A nanobody against a HIT domain-containing protein from Eutetramitia

An asparagine in a surface loop stood out at this site on the target, a HIT domain-containing protein from Eutetramitia, because so much of the starting nanobody's CDR2 was gathered around it. Nearby lay a hydrophobic patch of leucines and a phenylalanine, and a stretch of accessible backbone. Every structure and outcome described here was computed, and none rests on a binding measurement.

The target sequence: MSEHHQHGNKPGVSADHLAVNPSDTLFAKFARGELACAKVYEDDDVLCFKDINPQAPVHFLIIPKQVQLGNVHSATENDIQALGKLLYVAGLVAKQENLLDGYRLVINSGIHGQQSINYLHIHMIAGRHMKWPPG

The starting nanobody, a VHH of 119 residues: QVQLVESGGGLVQAGGSLRLSCGASGTISDILMMGWYRQASGKQRELVASIAYEGFIKYADSVKGRFTISRDNAKNTVYLQMNSLKPEDTAVYYCKALEAVKKGQEPYWGQGTQVTVSS

Computed backbone of the complex, before any changes:
Amino acid sequence: MSEHHQHGNKPGVSADHLAVNPSDTLFAKFARGELACAKVYEDDDVLCFKDINPQAPVHFLIIPKQVQLGNVHSATENDIQALGKLLYVAGLVAKQENLLDGYRLVINSGIHGQQSINYLHIHMIAGRHMKWPPG
Amino acid sequence: QVQLVESGGGLVQAGGSLRLSCGASGTISDILMMGWYRQASGKQRELVASIAYEGFIKYADSVKGRFTISRDNAKNTVYLQMNSLKPEDTAVYYCKALEAVKKGQEPYWGQGTQVTVSS
């Protein structure tokens, strides 16, 4: 399914993973229940699960289940509720996990954002002080 | 049955470098992570470095700054560049891949490659 692209990203980042159709990604398979993941929260619209390689004491991924968007800018007006539900669930998970000292939500987009999979996901990172500036 | 095959081990003097490679002999379809573990004689196997399919990398504290993990997604191959080697790095190095499956995760382990660092 992967195809090479002409982006030419030599220093450690390949654009090939961003050419995969969102519905064929590992995250889409998690969303459809085809593959298991370490679930933190799930309802009909949103799935939250633990990152396999956490970058902080808390590192969750929050994904939509009813729409298969690659990124935020591919959304249409019909996707507004789905996008809003992601942020709403982030708040629910923060309360559920008692993240009183705070957290950071990150959406990586494109090569410069270091997006690694072509399925819209929010990173929730917590349990330590976050550095500033971002990046 | 899928088999992971390591290469690149050997004998090296302290301060030297080695590069390990690991590839699959078949198809592992939904890889969550690939990585390297090591086991010194009489010790438990420990994580050295891993790379998740989303690109996040984890290193053991003892190797940070000296070892670099990388992955060739097109070949499902993972590499470990080991620089500034110390006698304490002497161990059998094992490749691991973790596959997502319907009811959980399926680990695959290589047979290991010996790395020996002489003083």

Numbering runs sequentially along each chain and follows no antibody scheme. In the starting model, the asparagine, target N53, lay against binder A52 and made hydrogen bonds with binder S50 and F56, the latter through backbone. Binder Y53 rested on target L26, F27 and I117. CDR1 reached target L26, K29 and L35 through D30, while CDR3 set A100 against target L35 and paired the backbone of V101 with that of target A36. Each mutant was compared with the incumbent, the best design up to that point, and every replacement named is in the binder.

1. Q105F, in CDR3, was predicted to leave binding about the same. The glutamine had only grazed target I52, whereas the phenylalanine lay against target A36 and C37, and binder M33 picked up a contact with target I52. An aromatic ring could be accommodated here, but the extra packing brought no evident advantage. The starting design remained the incumbent.

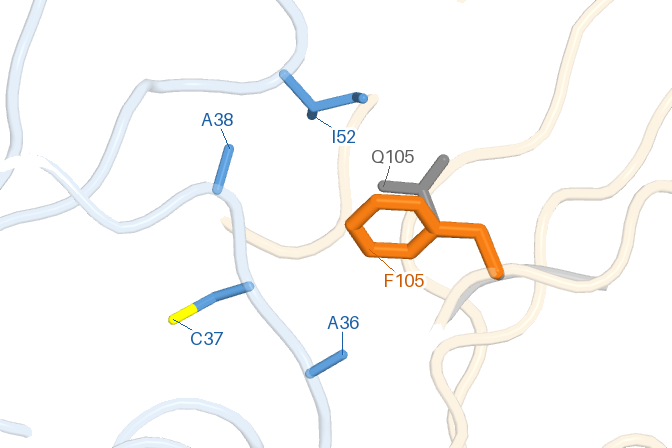
Q105F beside target A36, C37, A38 and I52, with the old side chain in gray, the new one in orange and the target's residues in blue. Throughout, dashed lines are the polar contacts of just the one model drawn; only those that persist from model to model count as bonds in the text.

2. G55Y, in CDR2, was predicted to bind far worse. The glycine had just brushed target S116, and with tyrosine there the complex could not be modelled reliably, leaving no new contacts to interpret. Glycine takes little room and permits backbone angles that other residues find costly, and either property may have mattered in this loop. The glycine stayed.

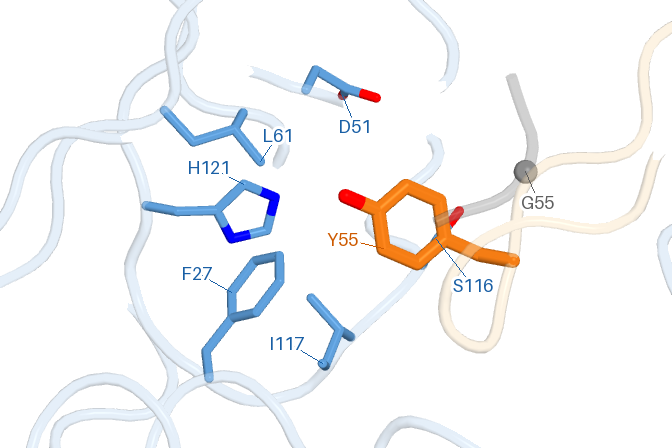
G55Y, shown with target F27, D51, S116, I117 and H121.

3. G55E was also predicted to impair binding severely. The glycine's light touch on target S116 again gave way to a model with no trustworthy placement of the nanobody. A carboxylate might be unwelcome near target D51, but charge would not explain the tyrosine result. The simpler inference was that this position had trouble taking a sizeable side chain, and the mutant was dropped.

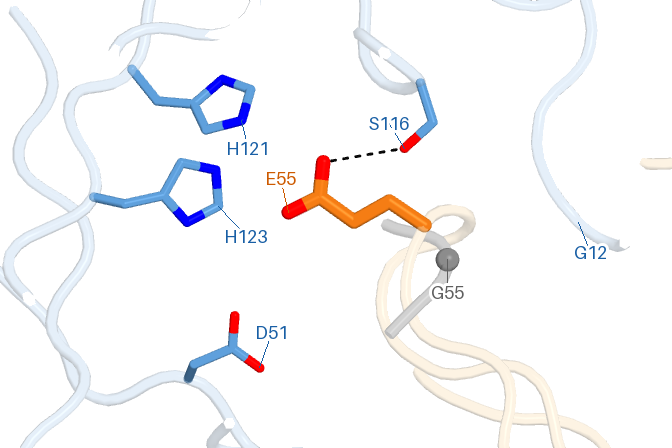
G55E, shown with target G12, D51, S116, H121 and H123.

4. With A52L, also in CDR2, predicted binding was far worse. The alanine's methyl group had sat against target N53, and the leucine mutant yielded no dependable binding arrangement. A larger, branched side chain probably could not fit between the loop and the asparagine, although no clash could be established from so uncertain a model. Alanine was retained.

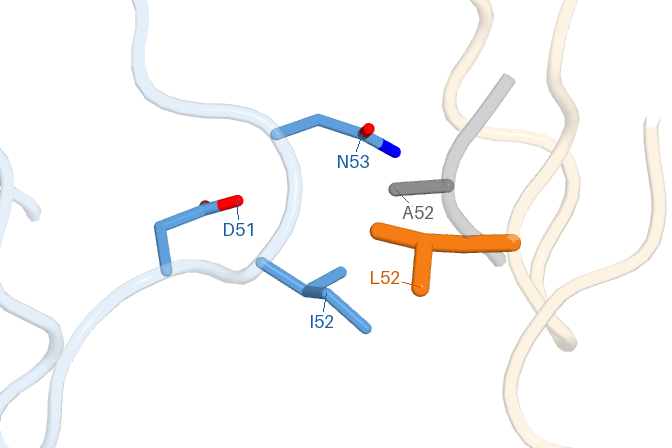
A52L beside target D51, I52 and N53.

5. I51T made little difference to predicted binding. Isoleucine and threonine alike made only glancing contact with target N53, as suits a CDR2 residue at the margin of the interface. Elsewhere, binder K102 gained a hydrogen bond to the backbone of target G33, without apparent benefit. The incumbent was unchanged.

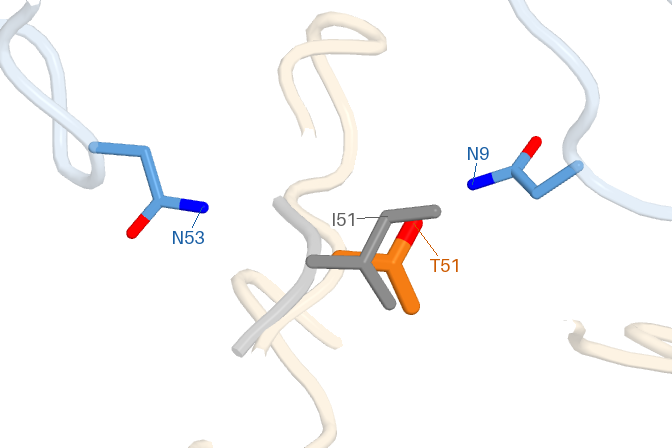
I51T with target N9 and N53.

6. The CDR3 mutant A100D was predicted to bind much worse. Alanine had nestled against target L35, while aspartate left the nanobody without a credible position on the target. Pressing a carboxylate against a leucine would strip it of water and offer no polar partner in return, which is a plausible cause, though the added bulk could also have contributed. The replacement was discarded.

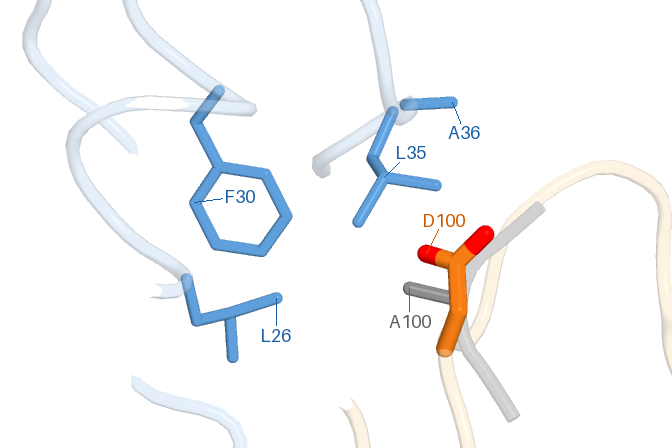
A100D among target L26, F30, L35 and A36.

7. D30Y, in CDR1, was predicted to improve binding. The aspartate had lain on target L26 and L35 and formed a salt bridge with target K29. Tyrosine gave up the salt bridge but kept both leucines, for which an aromatic ring is probably the better partner. The nanobody also shifted, bringing binder L32 onto target L26 and binder F56 against target N53, while binder A52 lost its packing on that asparagine. Binder E54 exchanged a backbone hydrogen bond to target S116 for simple packing and moved clear of the like charge on target D51. The gain may therefore have been spread across the interface. This mutant became the incumbent.

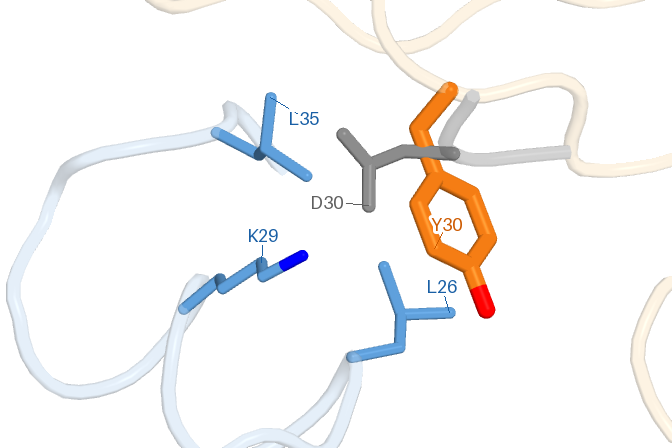
D30Y against target L26, K29 and L35.

8. Adding V101T in CDR3 gave a mutant predicted to bind better still. Valine and threonine made the same backbone-to-backbone hydrogen bond with target A36, and the nanobody's position adjusted again. Threonine keeps valine's branched shape while swapping a methyl for a hydroxyl, which might be more comfortable near solvent, but the contacts did not explain the improvement. T101 was carried forward with Y30.

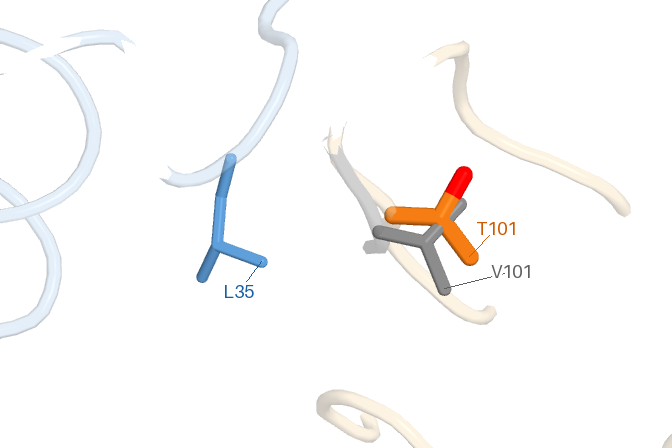
V101T beside target L35.

9. F56H left predicted binding essentially level with the incumbent. By now this CDR2 phenylalanine lay across target K10, P11 and N53. In a shifted complex, histidine kept the packing on target N53, let go of the other two residues and formed a hydrogen bond with target Q55. The polar interaction may have roughly offset the lost packing, so either ring seemed acceptable. Phenylalanine stayed.

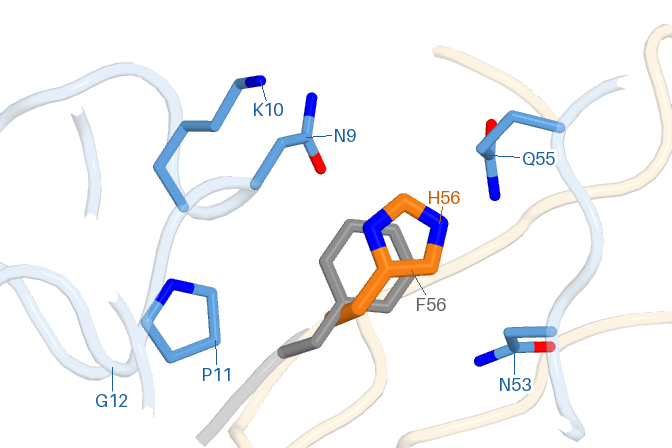
F56H with target K10, P11, N53 and Q55.

10. Q105F, now made on the incumbent carrying Y30 and T101, was predicted to bind worse. In this background the glutamine formed a hydrogen bond with the backbone of target A36. Phenylalanine packed against target C37 and I52 but could not supply that bond, and binder E54 came close to the negative charge of target D51 again. The contrast with the first mutant suggested that the glutamine became worth keeping once it had a backbone partner. It was kept.

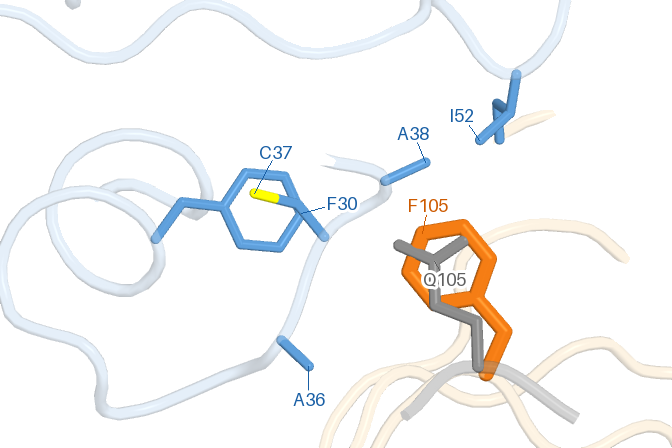
Q105F in the newer background, with target F30, A36, C37, A38 and I52.

11. G55Q was predicted to impair binding. The incumbent's glycine only skimmed target G12 and H17, whereas glutamine hydrogen-bonded to target H17 and packed against both it and target S116. The nanobody moved as well: binder A52 met target I52, binder F56 left target N53 for S116, and binder E54 lost its packing on target S116. Making room for the side chain apparently cost more than the new contacts returned, a reading consistent with the tyrosine and glutamate mutants. Glycine remained in place.

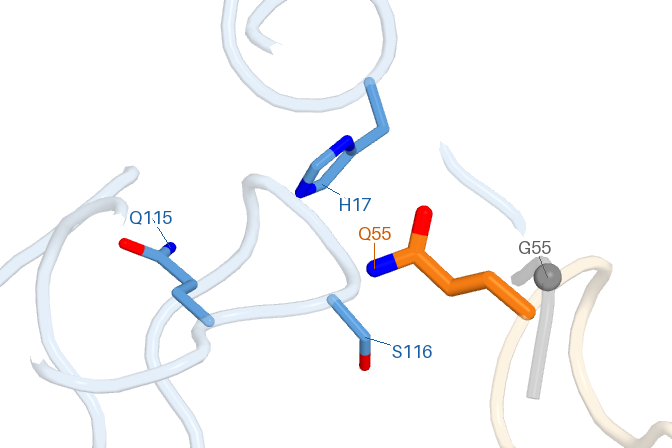
G55Q near target H17, Q115 and S116.

12. Shortening a CDR2 side chain with E54D was predicted to improve binding. The glutamate had packed on target S116 and I117 and made a backbone hydrogen bond with target H17. Aspartate retained only the packing on target I117, so the contacts alone did not account for the result. A shorter acid has less flexibility to lose on binding and might suit the loop's shape, but that was conjecture. The mutant became the incumbent, carrying Y30, D54 and T101.

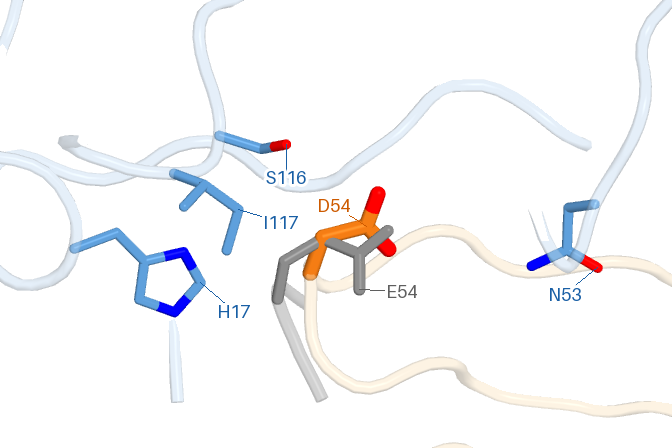
E54D with target H17, N53, S116 and I117.

13. Y59D had no appreciable effect on predicted binding. At this end of CDR2, both tyrosine and aspartate were only just within reach of target N9. Binder D54 gained packing on target S116, and binder K58 lost a hydrogen bond to target N53. That so drastic a change in size and charge mattered so little suggested a peripheral position. It was not adopted.

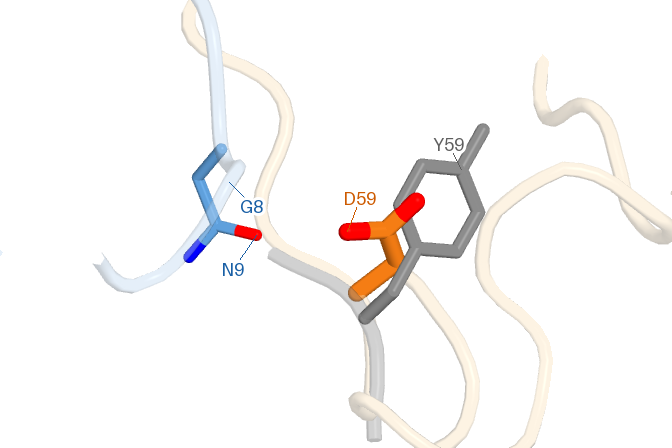
Y59D near target G8 and N9.

14. The I57V mutant was predicted to bind about as well as the incumbent. Isoleucine, in CDR2, had rested on target H5, while the shorter valine merely brushed target P11. The nanobody shifted, and binder D54 came against target S116. The contact with the target's N-terminal segment thus appeared dispensable, and isoleucine stayed by default.

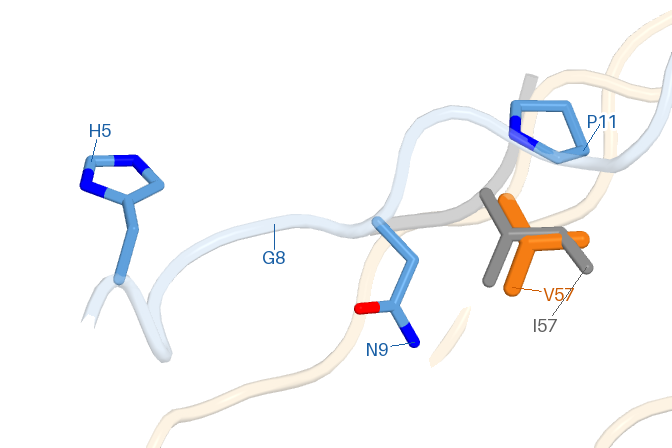
I57V with target H5, G8, N9 and P11.

15. For Y59W, predicted binding was again roughly unchanged. Where tyrosine had hardly reached target N9, the larger indole lay on target H7. With a shift of the nanobody, binder F56 packed on target G8 and binder I57 paired with it backbone to backbone, while binder K58 lost its hydrogen bond to target N53. This glycine-containing segment of the target may be too mobile to reward extra contacts. Tyrosine was retained.

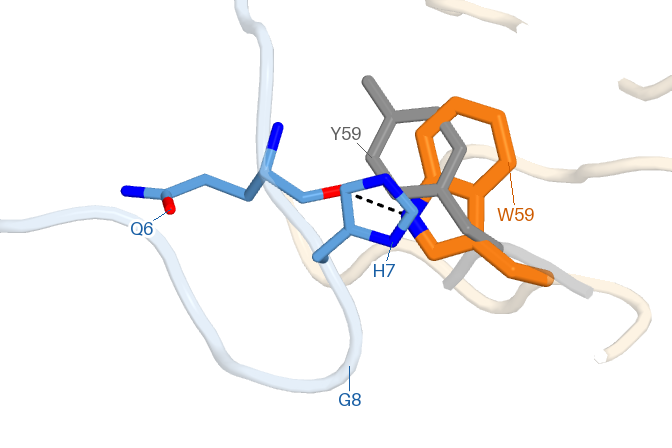
Y59W beside target Q6, H7 and G8.

16. The reversion Y30D was predicted to bind worse. Like the tyrosine, aspartate touched target L26 and L35, and it added packing and a salt bridge with target K29. However, the nanobody shifted, binder L32 came off target L26, and binder Q105 lost its hydrogen bond to the backbone of target A36. Binder D54 gained a backbone hydrogen bond to target S116 but approached the like charge of target D51. Tyrosine had now been favored in two backgrounds, perhaps because it helped seat the whole nanobody, and it was kept.

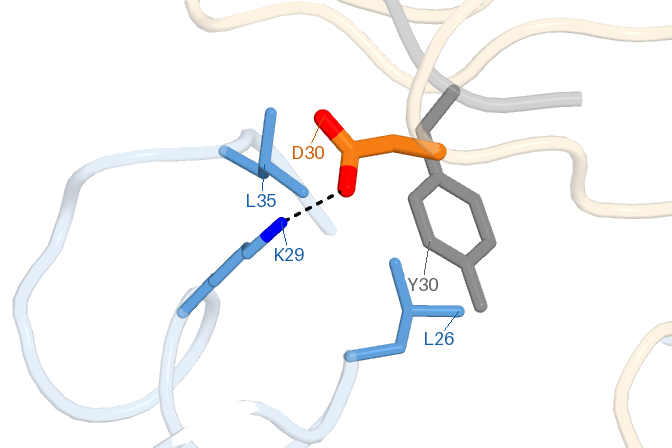
Y30D against target L26, K29 and L35.

The best design overall came from mutant 12 and combined D30Y, E54D and V101T. It was predicted to bind far better than the starting nanobody, and its interface was modelled with confidence.

Its sequence: QVQLVESGGGLVQAGGSLRLSCGASGTISYILMMGWYRQASGKQRELVASIAYDGFIKYADSVKGRFTISRDNAKNTVYLQMNSLKPEDTAVYYCKALEATKKGQEPYWGQGTQVTVSS

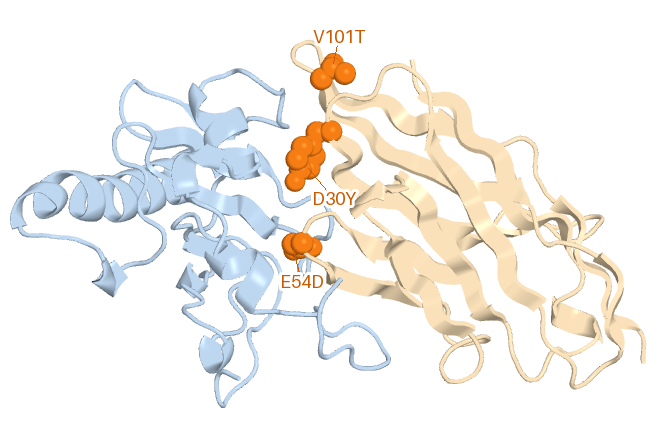
The whole final complex, with the target in pale blue, the binder in pale orange and the side chains that differ from the start as orange spheres.

Taken together, the predictions favored aromatic and aliphatic side chains over the target's hydrophobic patch. In the final model, binder Y30 covered target L26 and L35, binder L32 added to the packing on target L26, and binder Y53, which was never varied, spanned target L26, F27, I52 and I117. Along the backbone of target A36 they favored hydrogen bonding, from the main chain of binder 101, preferably a threonine, and from a glutamine at binder 105, with binder K102 resting on target E34 nearby. Around target N53 they accepted phenylalanine or histidine at binder 56, and beside target I117 they preferred aspartate to glutamate at binder 54.

The predictions argued against enlarging binder G55 or A52, placing an acid at binder 30 or 100 beside the target's leucines, or giving up binder Q105 once it reached the target's backbone. They also hinted that the acid at binder 54 was best kept away from target D51. Replacements at binder 51, 57 and 59 made little predicted difference, even when they added contacts with the target's N-terminal segment.